# Editing a minibinder against an archaeal ADP-ribose pyrophosphatase

The starting design was a helical minibinder of 91 residues, modelled against an archaeal ADP-ribose pyrophosphatase.

Target sequence: MEHQRPRITAAVLVEKDGKFLLAERNKQNYNGYWVIPGGGVQFGETLKDAAVRELKEETNIDADIIKQICYKEIINVPGNYHSIVFYYLAKPKNNNIKAKGDVSQAKFFSIEEIKKLKIAESVELVLKEAGFWK

Starting binder sequence: NARERLEEVREEARGFLGEEQFDRLVEVLEEKREELPGLDPDAKADLAFEAVKEVFKDFGIDDFDEDEYIDKQIDTALEIIEIFAEEAAEQ

Modelled complex:
């Protein structure tokens, strides 16, 4: 048994002028699926602080959180995996995007542009929940 | 042979794919085996991503934002694709 307790993750959908900040995953054999920036919540850290910290680490963007959009549970017991991911809506405080770590690019996209990207399932779901997906 | 190589991939995946999930992934990719040799690396990666997505949906999993976990399934799919592509090219 690798895990007896769920992982807790926080992610933040940054919105500006009808566009949304996504981060592209950089893999040697596989490029180009885009995710909402986020990562694991550290011991002693609030969900909002984790979301903002991960956003900064991955994209260099500072943001003010507006609200929690939703949460999702990913449960795959046969695959030894259980995660709870909390999603926030935020506005950016700067525009100096710099992709870092295993993020190859970070960029704001309109909804029409997002529909043409290879996206994680959560991107569409979170945008729908927040009322932006048309 | 391909069966032995697939069993090696199954053993590597036991920590992040269930037995039925792995079987389904192989089944999904095997259905496309005749087209695999003609795919460039980007097309193979797209196929791997779509195969994992299909398998996850079959098992009620509709979110895979967890980078390292999802990456492992995609890498597994890519290994299976290469096994089938090499086998199909030899025939």
């Amino acid at each position: 048994m690798e895990h007896q307790r769920p992982r807790i993750t926080a992610a933040v959908l940054v919105e500006k002028d009808g566009k949304f900040l996504l981060a592209e995953r950089n893999k040697q054999n596989y490029n180009g699926y885009w995710v909402i920036p986020g990562g694991g919540v550290q011991f002693g850290e609030t969900l909002k602080d984790a979301a903002v910290r991960e956003l900064k680490e991955e994209t260099n963007i500072d943001a003010d959180i507006i609200k929690q959009i939703c949460y999702k549970e990913i449960i795959n017991v046969p695959g030894n995996y259980h995660s709870i991911v909390f999603y926030y809506l935020a506005k950016p405080k700067n525009n100096n995007i710099k992709a870092k770590g295993d993020v190859s690019q970070a960029k704001f996209f309109s909804i029409e542009e997002i529909k043409k990207l290879k996206i994680a399932e959560s991107v569409e779901l979170v945008l729908k929940e927040a009322g932006f997906w048309k | 042979n391909a069966r032995e190589r697939l069993e090696e991939v199954r053993e590597e995946a036991r920590g992040f794919l269930g037995e039925e999930q792995f079987d389904r992934l192989v089944e999904v990719l095997e259905e496309k085996r005749e087209e695999l040799p003609g795919l460039d690396p980007d097309a193979k990666a797209d196929l791997a991503f779509e195969a994992v997505k299909e398998v996850f949906k079959d098992f009620g999993i509709d979110d895979f934002d967890e980078d390292e976990y999802i990456d492992k399934q995609i890498d597994t799919a890519l290994e299976i694709i290469e096994i089938f592509a090499e086998e199909a090219a030899e025939q």

The binder presented helices 3 and 4 and the acidic loop between them. On helix 3, F49 lay against target Y33 and K118, while D46 formed a salt bridge with that lysine. In the loop, E66 hydrogen-bonded to target strand residues T9, Y81 and S83. On helix 4, Y69 touched target N76 and Y81, and D71 paired with target R25 and K27.

All structures and binding effects here are computed estimates that only experiments could confirm. Each variant was built on, and compared with, the best design so far, called the incumbent. Residues are the binder's unless marked as the target's.

## 1. G15F, D40S, E66Y

Predicted binding deteriorated after G15F, D40S and E66Y. Tyrosine could not be expected to reproduce the hydrogen bonds of E66, but the variant had no reliable placement, so the cause remained open.

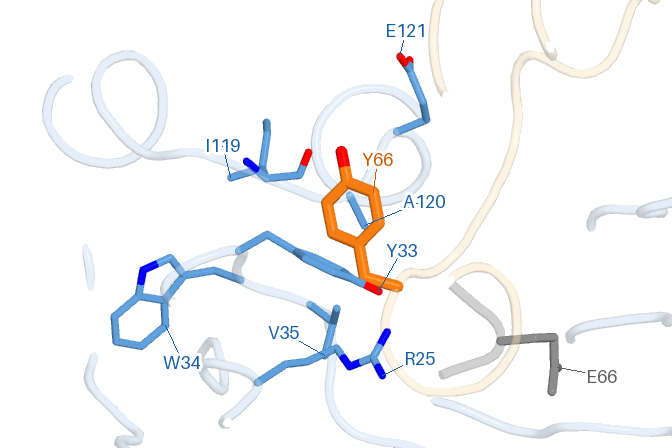
E66Y is overlaid on the earlier pose near target R25, Y33 and V35, with the old side chain gray, the new one orange and target residues blue. Each close-up shows one of several predicted models, with close polar atoms joined by dashes; the description keeps to bonds found in a majority of the models.

## 2. G18Y, A45V, D71Y

The G18Y, A45V, D71Y variant was predicted to be a far weaker binder than the incumbent. It gave up the charge that paired D71 with target R25 and K27, and enlarged A45 beside target Y30. Either could have mattered, but the pose was too uncertain to tell.

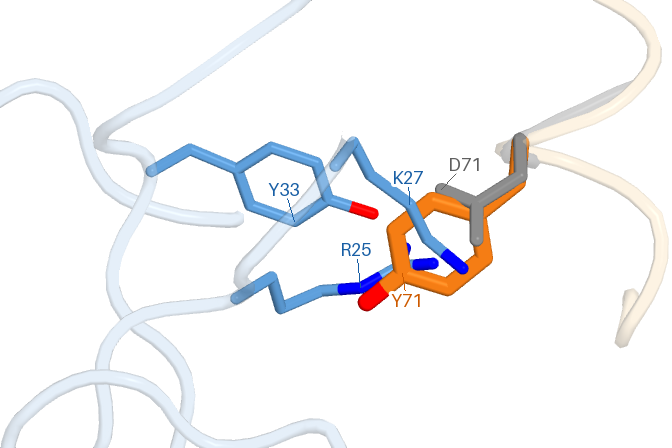
D71Y is overlaid on the earlier pose beside target R25, K27 and Y33.

## 3. L17F

With L17F in place, predicted binding stayed about level. Both side chains only grazed target P78 and G79, suggesting that a ring had little to gain in this loop position. The starting design remained the incumbent.

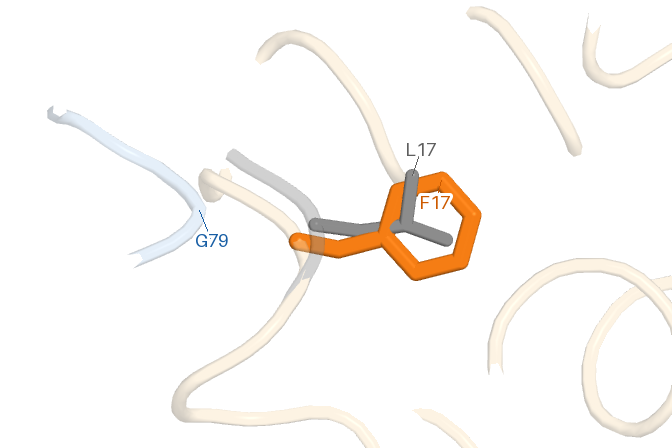
L17F is shown near target G79.

## 4. Q21L, D46A, E66Q

Q21L, D46A and E66Q were predicted to leave the design a poorer binder. Leucine could not keep the hydrogen bond of Q21 to target N76, nor alanine the salt bridge of D46 to target K118. These were plausible costs, although no dependable pose emerged.

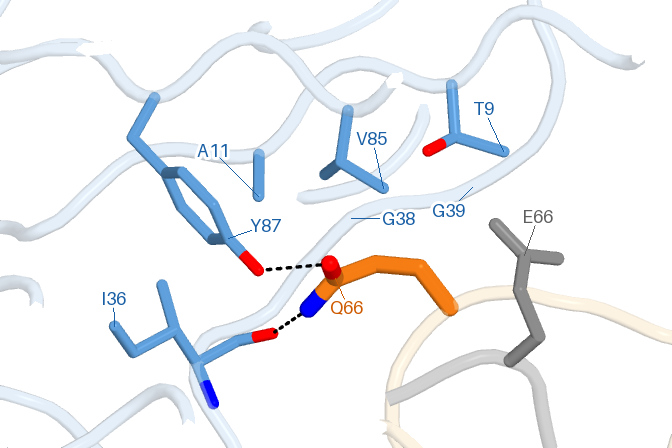
E66Q is shown among target T9, A11, I36, V85 and Y87.

## 5. A45G, F64P, E66Y, E87A

In the model, A45G, F64P, E66Y and E87A seemed to favor complex formation. Y66 exchanged the glutamate's hydrogen bonds for packing against target R25, V35 and G38. P64 gave up the phenylalanine's contact with target E121, G45 loosened contact with target Y30, and position 87 stayed outside the interface.

Proline may have shaped the loop to seat the tyrosine, though no edit was isolated. E66Y had also appeared in variant 1, so its companions mattered. All four edits were carried forward.

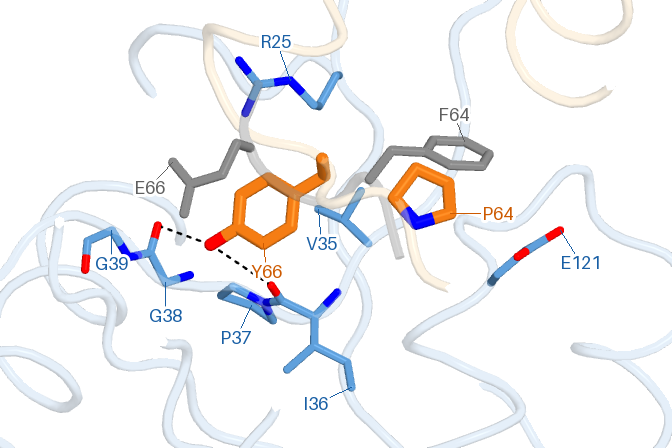
E66Y and F64P are shown with target R25, V35, G38 and E121.

## 6. D46Q, F49N, Y69E

Predicted binding deteriorated sharply after D46Q, F49N and Y69E, and the placement became unreliable. The edits removed the charge facing target K118, the ring against target Y33 and K118, and the ring against target G79 and Y81. Smaller polar side chains probably could not replace that aromatic surface.

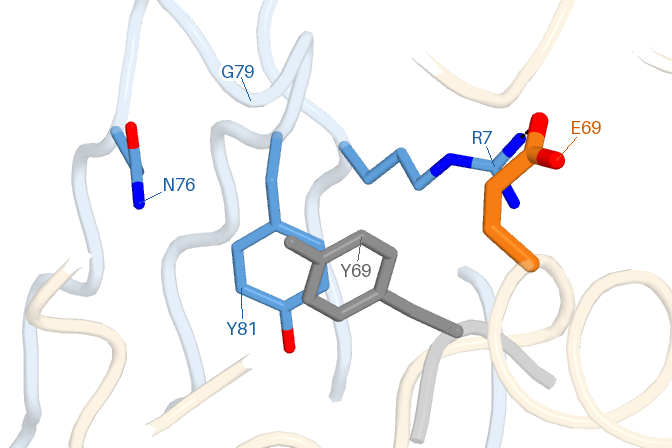
Y69E is shown near target R7, N76, G79 and Y81.

## 7. G15F

The G15F variant was predicted to be a weaker binder than the incumbent. The loop glycine had only brushed target G79 and N80, and with no trustworthy pose for the variant, contacts did not explain the loss.

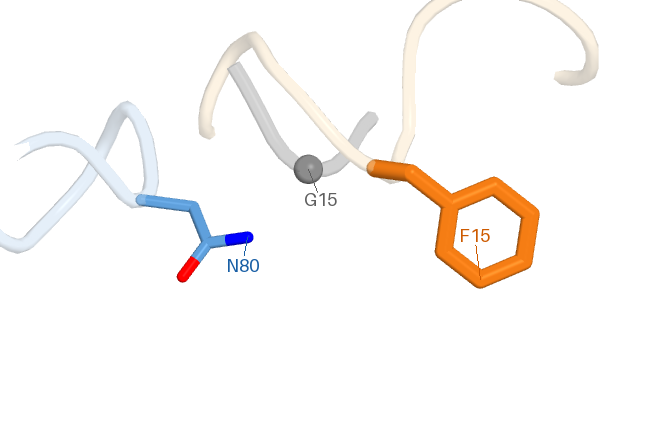
G15F is shown beside target N80.

## 8. G18S, F49Y, D65P

With G18S, F49Y and D65P in place, predicted binding fell. S18 reached target P78, and P65 met target I74 and Y81. However, Y49 kept only target Y33, losing target K118, and Y66 left target G38. The new contacts apparently did not compensate.

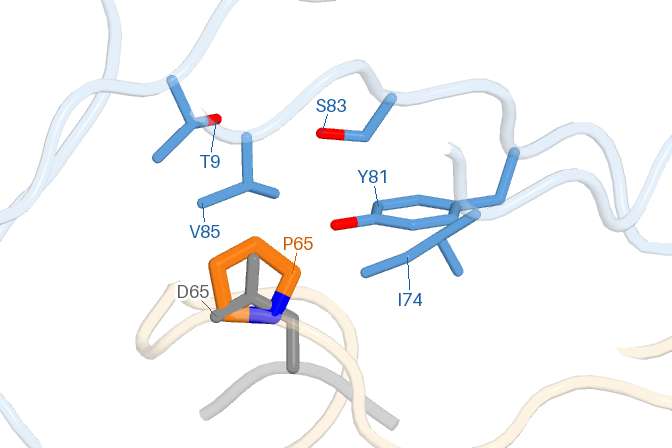
D65P is shown near target I74, Y81 and V85.

## 9. G15F, D63L, I70L

G15F, D63L and I70L were predicted to make the design a better binder. D63 had sat close to the like-charged target E121, whereas L63 carried no charge and hydrogen-bonded to it through the backbone. L70 settled against target Y33, which isoleucine had only skimmed, and F15 made a backbone hydrogen bond to target N80.

Since G15F alone had fared worse, relief of repulsion or closer packing was the likelier source of the gain. All three edits entered the incumbent.

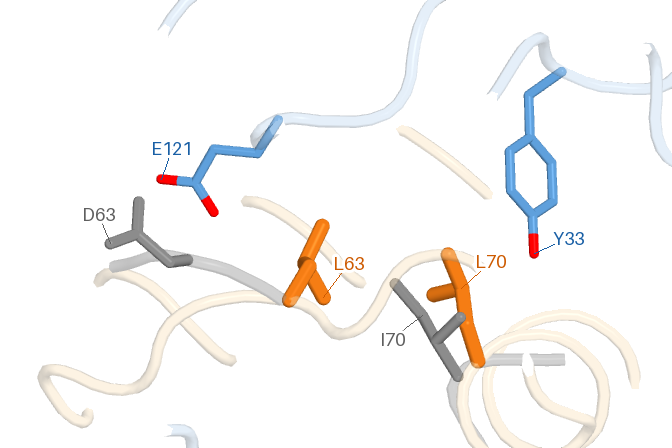
D63L and I70L are shown with target E121 and Y33, the old binder overlaid on the new pose.

## 10. F49A, E68M, Y69L, L70I

F49A, E68M, Y69L and L70I seemed to strongly disfavor complex formation in the model. E68 had hardly engaged the target, but F49 and L70 had both covered target Y33, and Y69 had hydrogen-bonded to target N76 and the backbone of target G79. No credible pose remained, perhaps because several supports changed together.

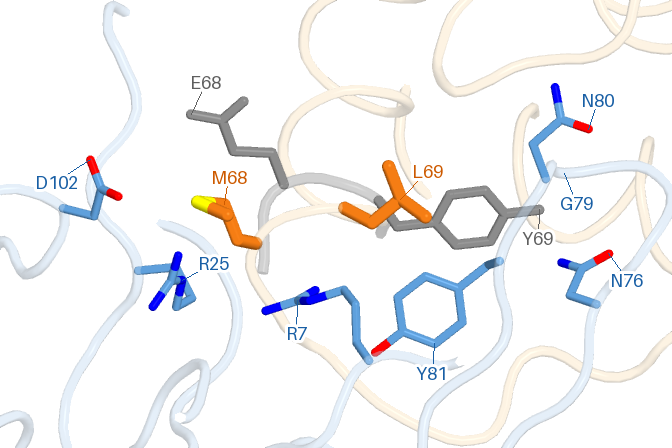
Y69L and E68M are shown with target R25, N76, G79 and Y81.

## 11. E68D

Predicted binding improved after E68D. The glutamate had grazed target R25, while the shorter aspartate made no lasting contact. Elsewhere, Y66 gained packing against target I36 and a hydrogen bond to its backbone, although D65 lost a hydrogen bond and D71 and D75 lost salt bridges. The benefit was probably indirect, through the loop's conformation. E68D was retained.

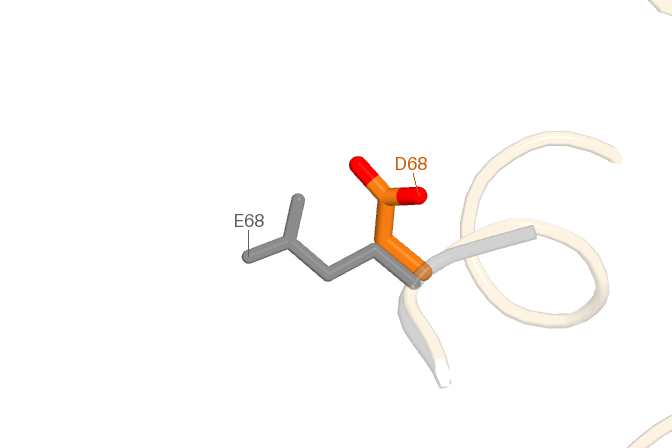
E68D is shown with no target residue close enough to draw.

## 12. G18M, P41M, D71E

The G18M, P41M, D71E variant was predicted to be a much weaker binder. M18 touched target P78, M41 touched target N29 and Y30, and E71 reached target R25. Against these gains, D62 lost its salt bridge to target K72 and Y69 its hydrogen bond to target G79. The exchange did not readily explain so large a decline.

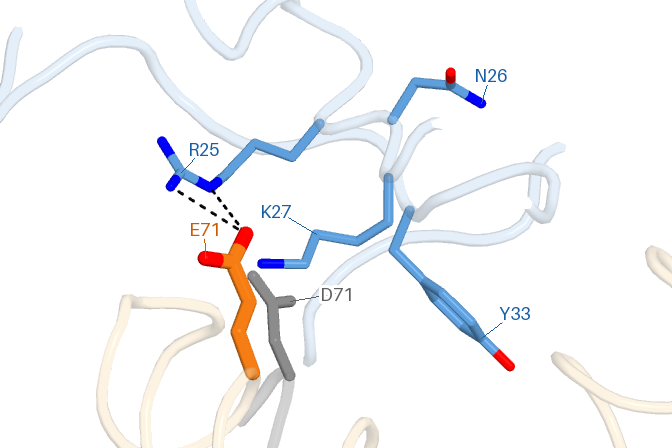
D71E is shown near target R25, K27 and Y33.

## 13. F49L, L63Y, D71Y

With F49L, L63Y and D71Y in place, predicted binding dropped. Y63 met target I74 and Y81, and Y71 lay against target R25, K27 and Y30. Yet L49 lost target K118, and Y66 withdrew from target T9 and A11. The added rings may have gained their contacts at the expense of Y66.

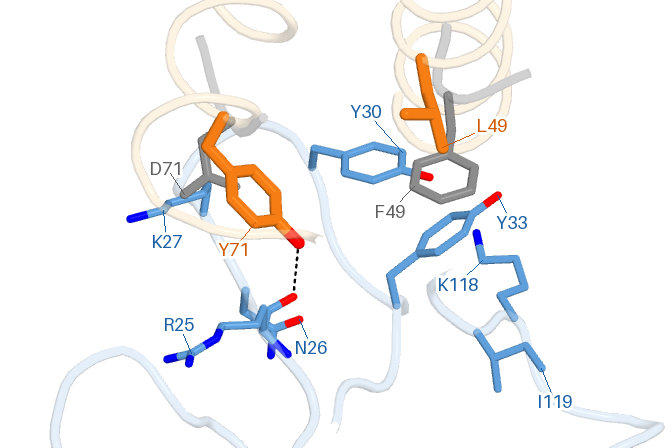
D71Y and F49L are shown with target R25, K27, Y30, Y33 and K118.

## 14. L78S

L78S was predicted to leave the design a poorer binder. Neither residue held a steady target contact, though Y66 lost its packing with target Y87. Serine favors helices less than leucine does, so the edit may have unsettled helix 4.

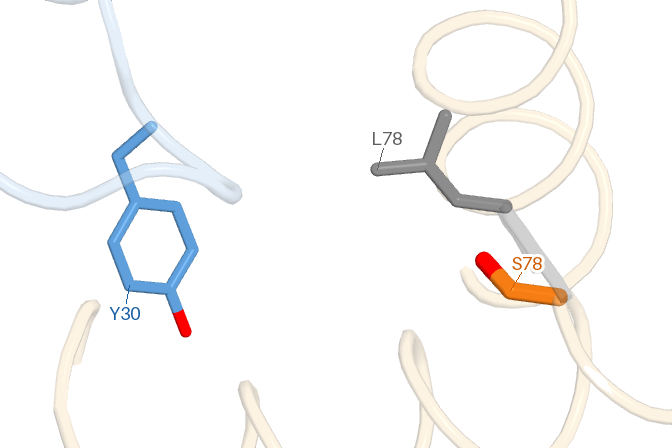
L78S is shown near target Y30.

## 15. L17I, D71E, L78Y

The model suggested that L17I, D71E and L78Y disfavored complex formation. I17 stayed peripheral, E71 paired with target R25, and Y78 reached target N29 and Y30. Meanwhile, L63 lost its backbone hydrogen bond to target E121. As in variant 12, the new salt bridge at 71 coincided with loss of the one between D62 and target K72, hinting at a trade-off.

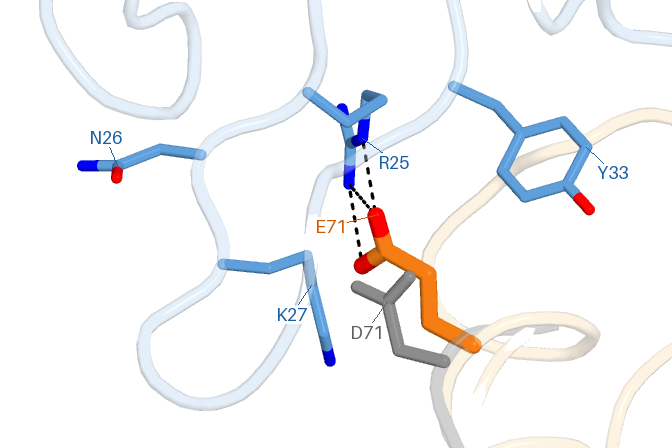
D71E is shown beside target R25, N26 and K27.

## 16. D46Y, F56L, L70M

Predicted binding deteriorated greatly after D46Y, F56L and L70M, leaving the pose uncertain. F56 had only lightly touched target N76. The likelier costs were removing the charge opposite target K118 and replacing the leucine against target Y33.

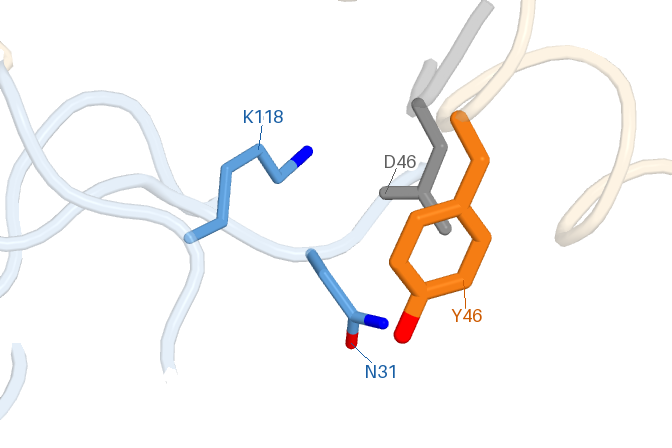
D46Y is overlaid on the earlier pose near target N31 and K118.

## 17. P64F, D65F, L70I

The P64F, D65F, L70I variant was predicted to bind far more weakly than the incumbent. The binder shifted, with F64 moving to target K72, S122 and L125. F65 touched target I74 but lacked the aspartate's hydrogen bond to target S122. I70 left target Y33, and Y66 lost target T9 and V85. The bulkier loop may have displaced the tyrosine.

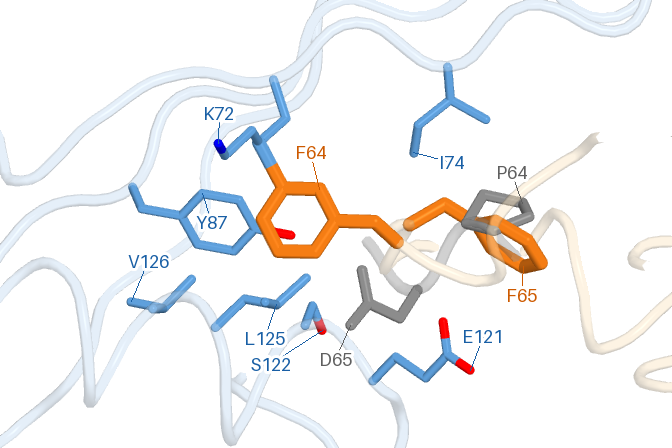
P64F and D65F are shown near target K72, I74, S122 and L125, the old binder overlaid on the new pose.

## 18. N1G, P41K, K53R

With N1G, P41K and K53R in place, predicted binding rose. Where proline had brushed target N29, the longer K41 hydrogen-bonded to the backbone of target Q28. R53 grazed target E121, and G1 made no steady contact. D65, D71 and L78 gained contacts with target Y33, Y30 and N29, respectively. A closer fit along this target loop may explain the gain, and all three edits were kept.

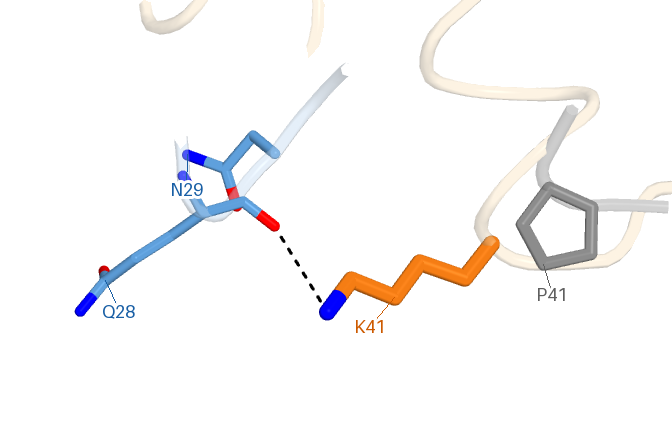
P41K is shown beside target Q28 and N29.

## What the predictions favor for this target

Variant 18 was the best design overall, with a confidently modelled interface and predicted binding far better than at the start.

Final binder sequence: GARERLEEVREEARFFLGEEQFDRLVEVLEEKREELPGLDKDAKGDLAFEAVREVFKDFGIDLPDYDDYLDKQIDTALEIIEIFAEAAAEQ

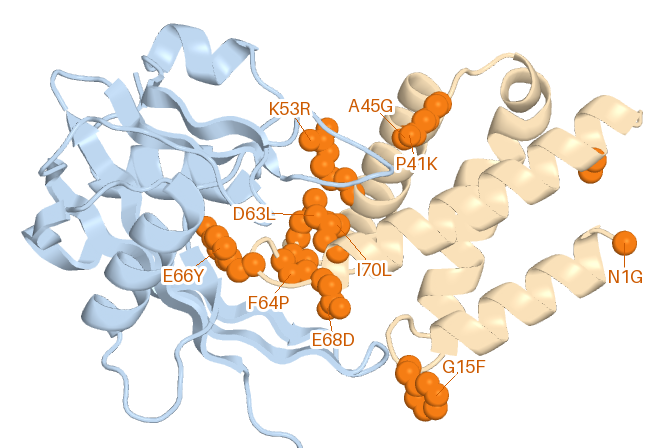
The final complex is shown with the target pale blue, the binder pale orange and side chains changed from the start as orange spheres.

The predictions favor a tyrosine at 66, seated among target T9, A11, I36, G38, V85 and Y87, with its polar group able to bond to the backbone. Its loop fared best with proline at 64, aspartates at 65 and 68, and an uncharged leucine at 63 near target E121.

Around this center, they favor phenylalanine at 49 and leucine at 70 against target Y33, and tyrosine at 69 to combine packing on target Y81 with hydrogen bonds. Aspartates at 46, 62, 67 and 71 complement target K118, K72, R7 and K27, respectively. At the edge, lysine at 41 and leucine at 78 suit target Q28 and N29.

The changes to avoid are removing the charge at 46, replacing the rings at 49 or 69, and enlarging positions 18, 65 or 71. These were tried only in combination, so each warning is an inference. Extra contacts repeatedly came with poorer predicted binding when Y66 or the neighboring interactions were disturbed.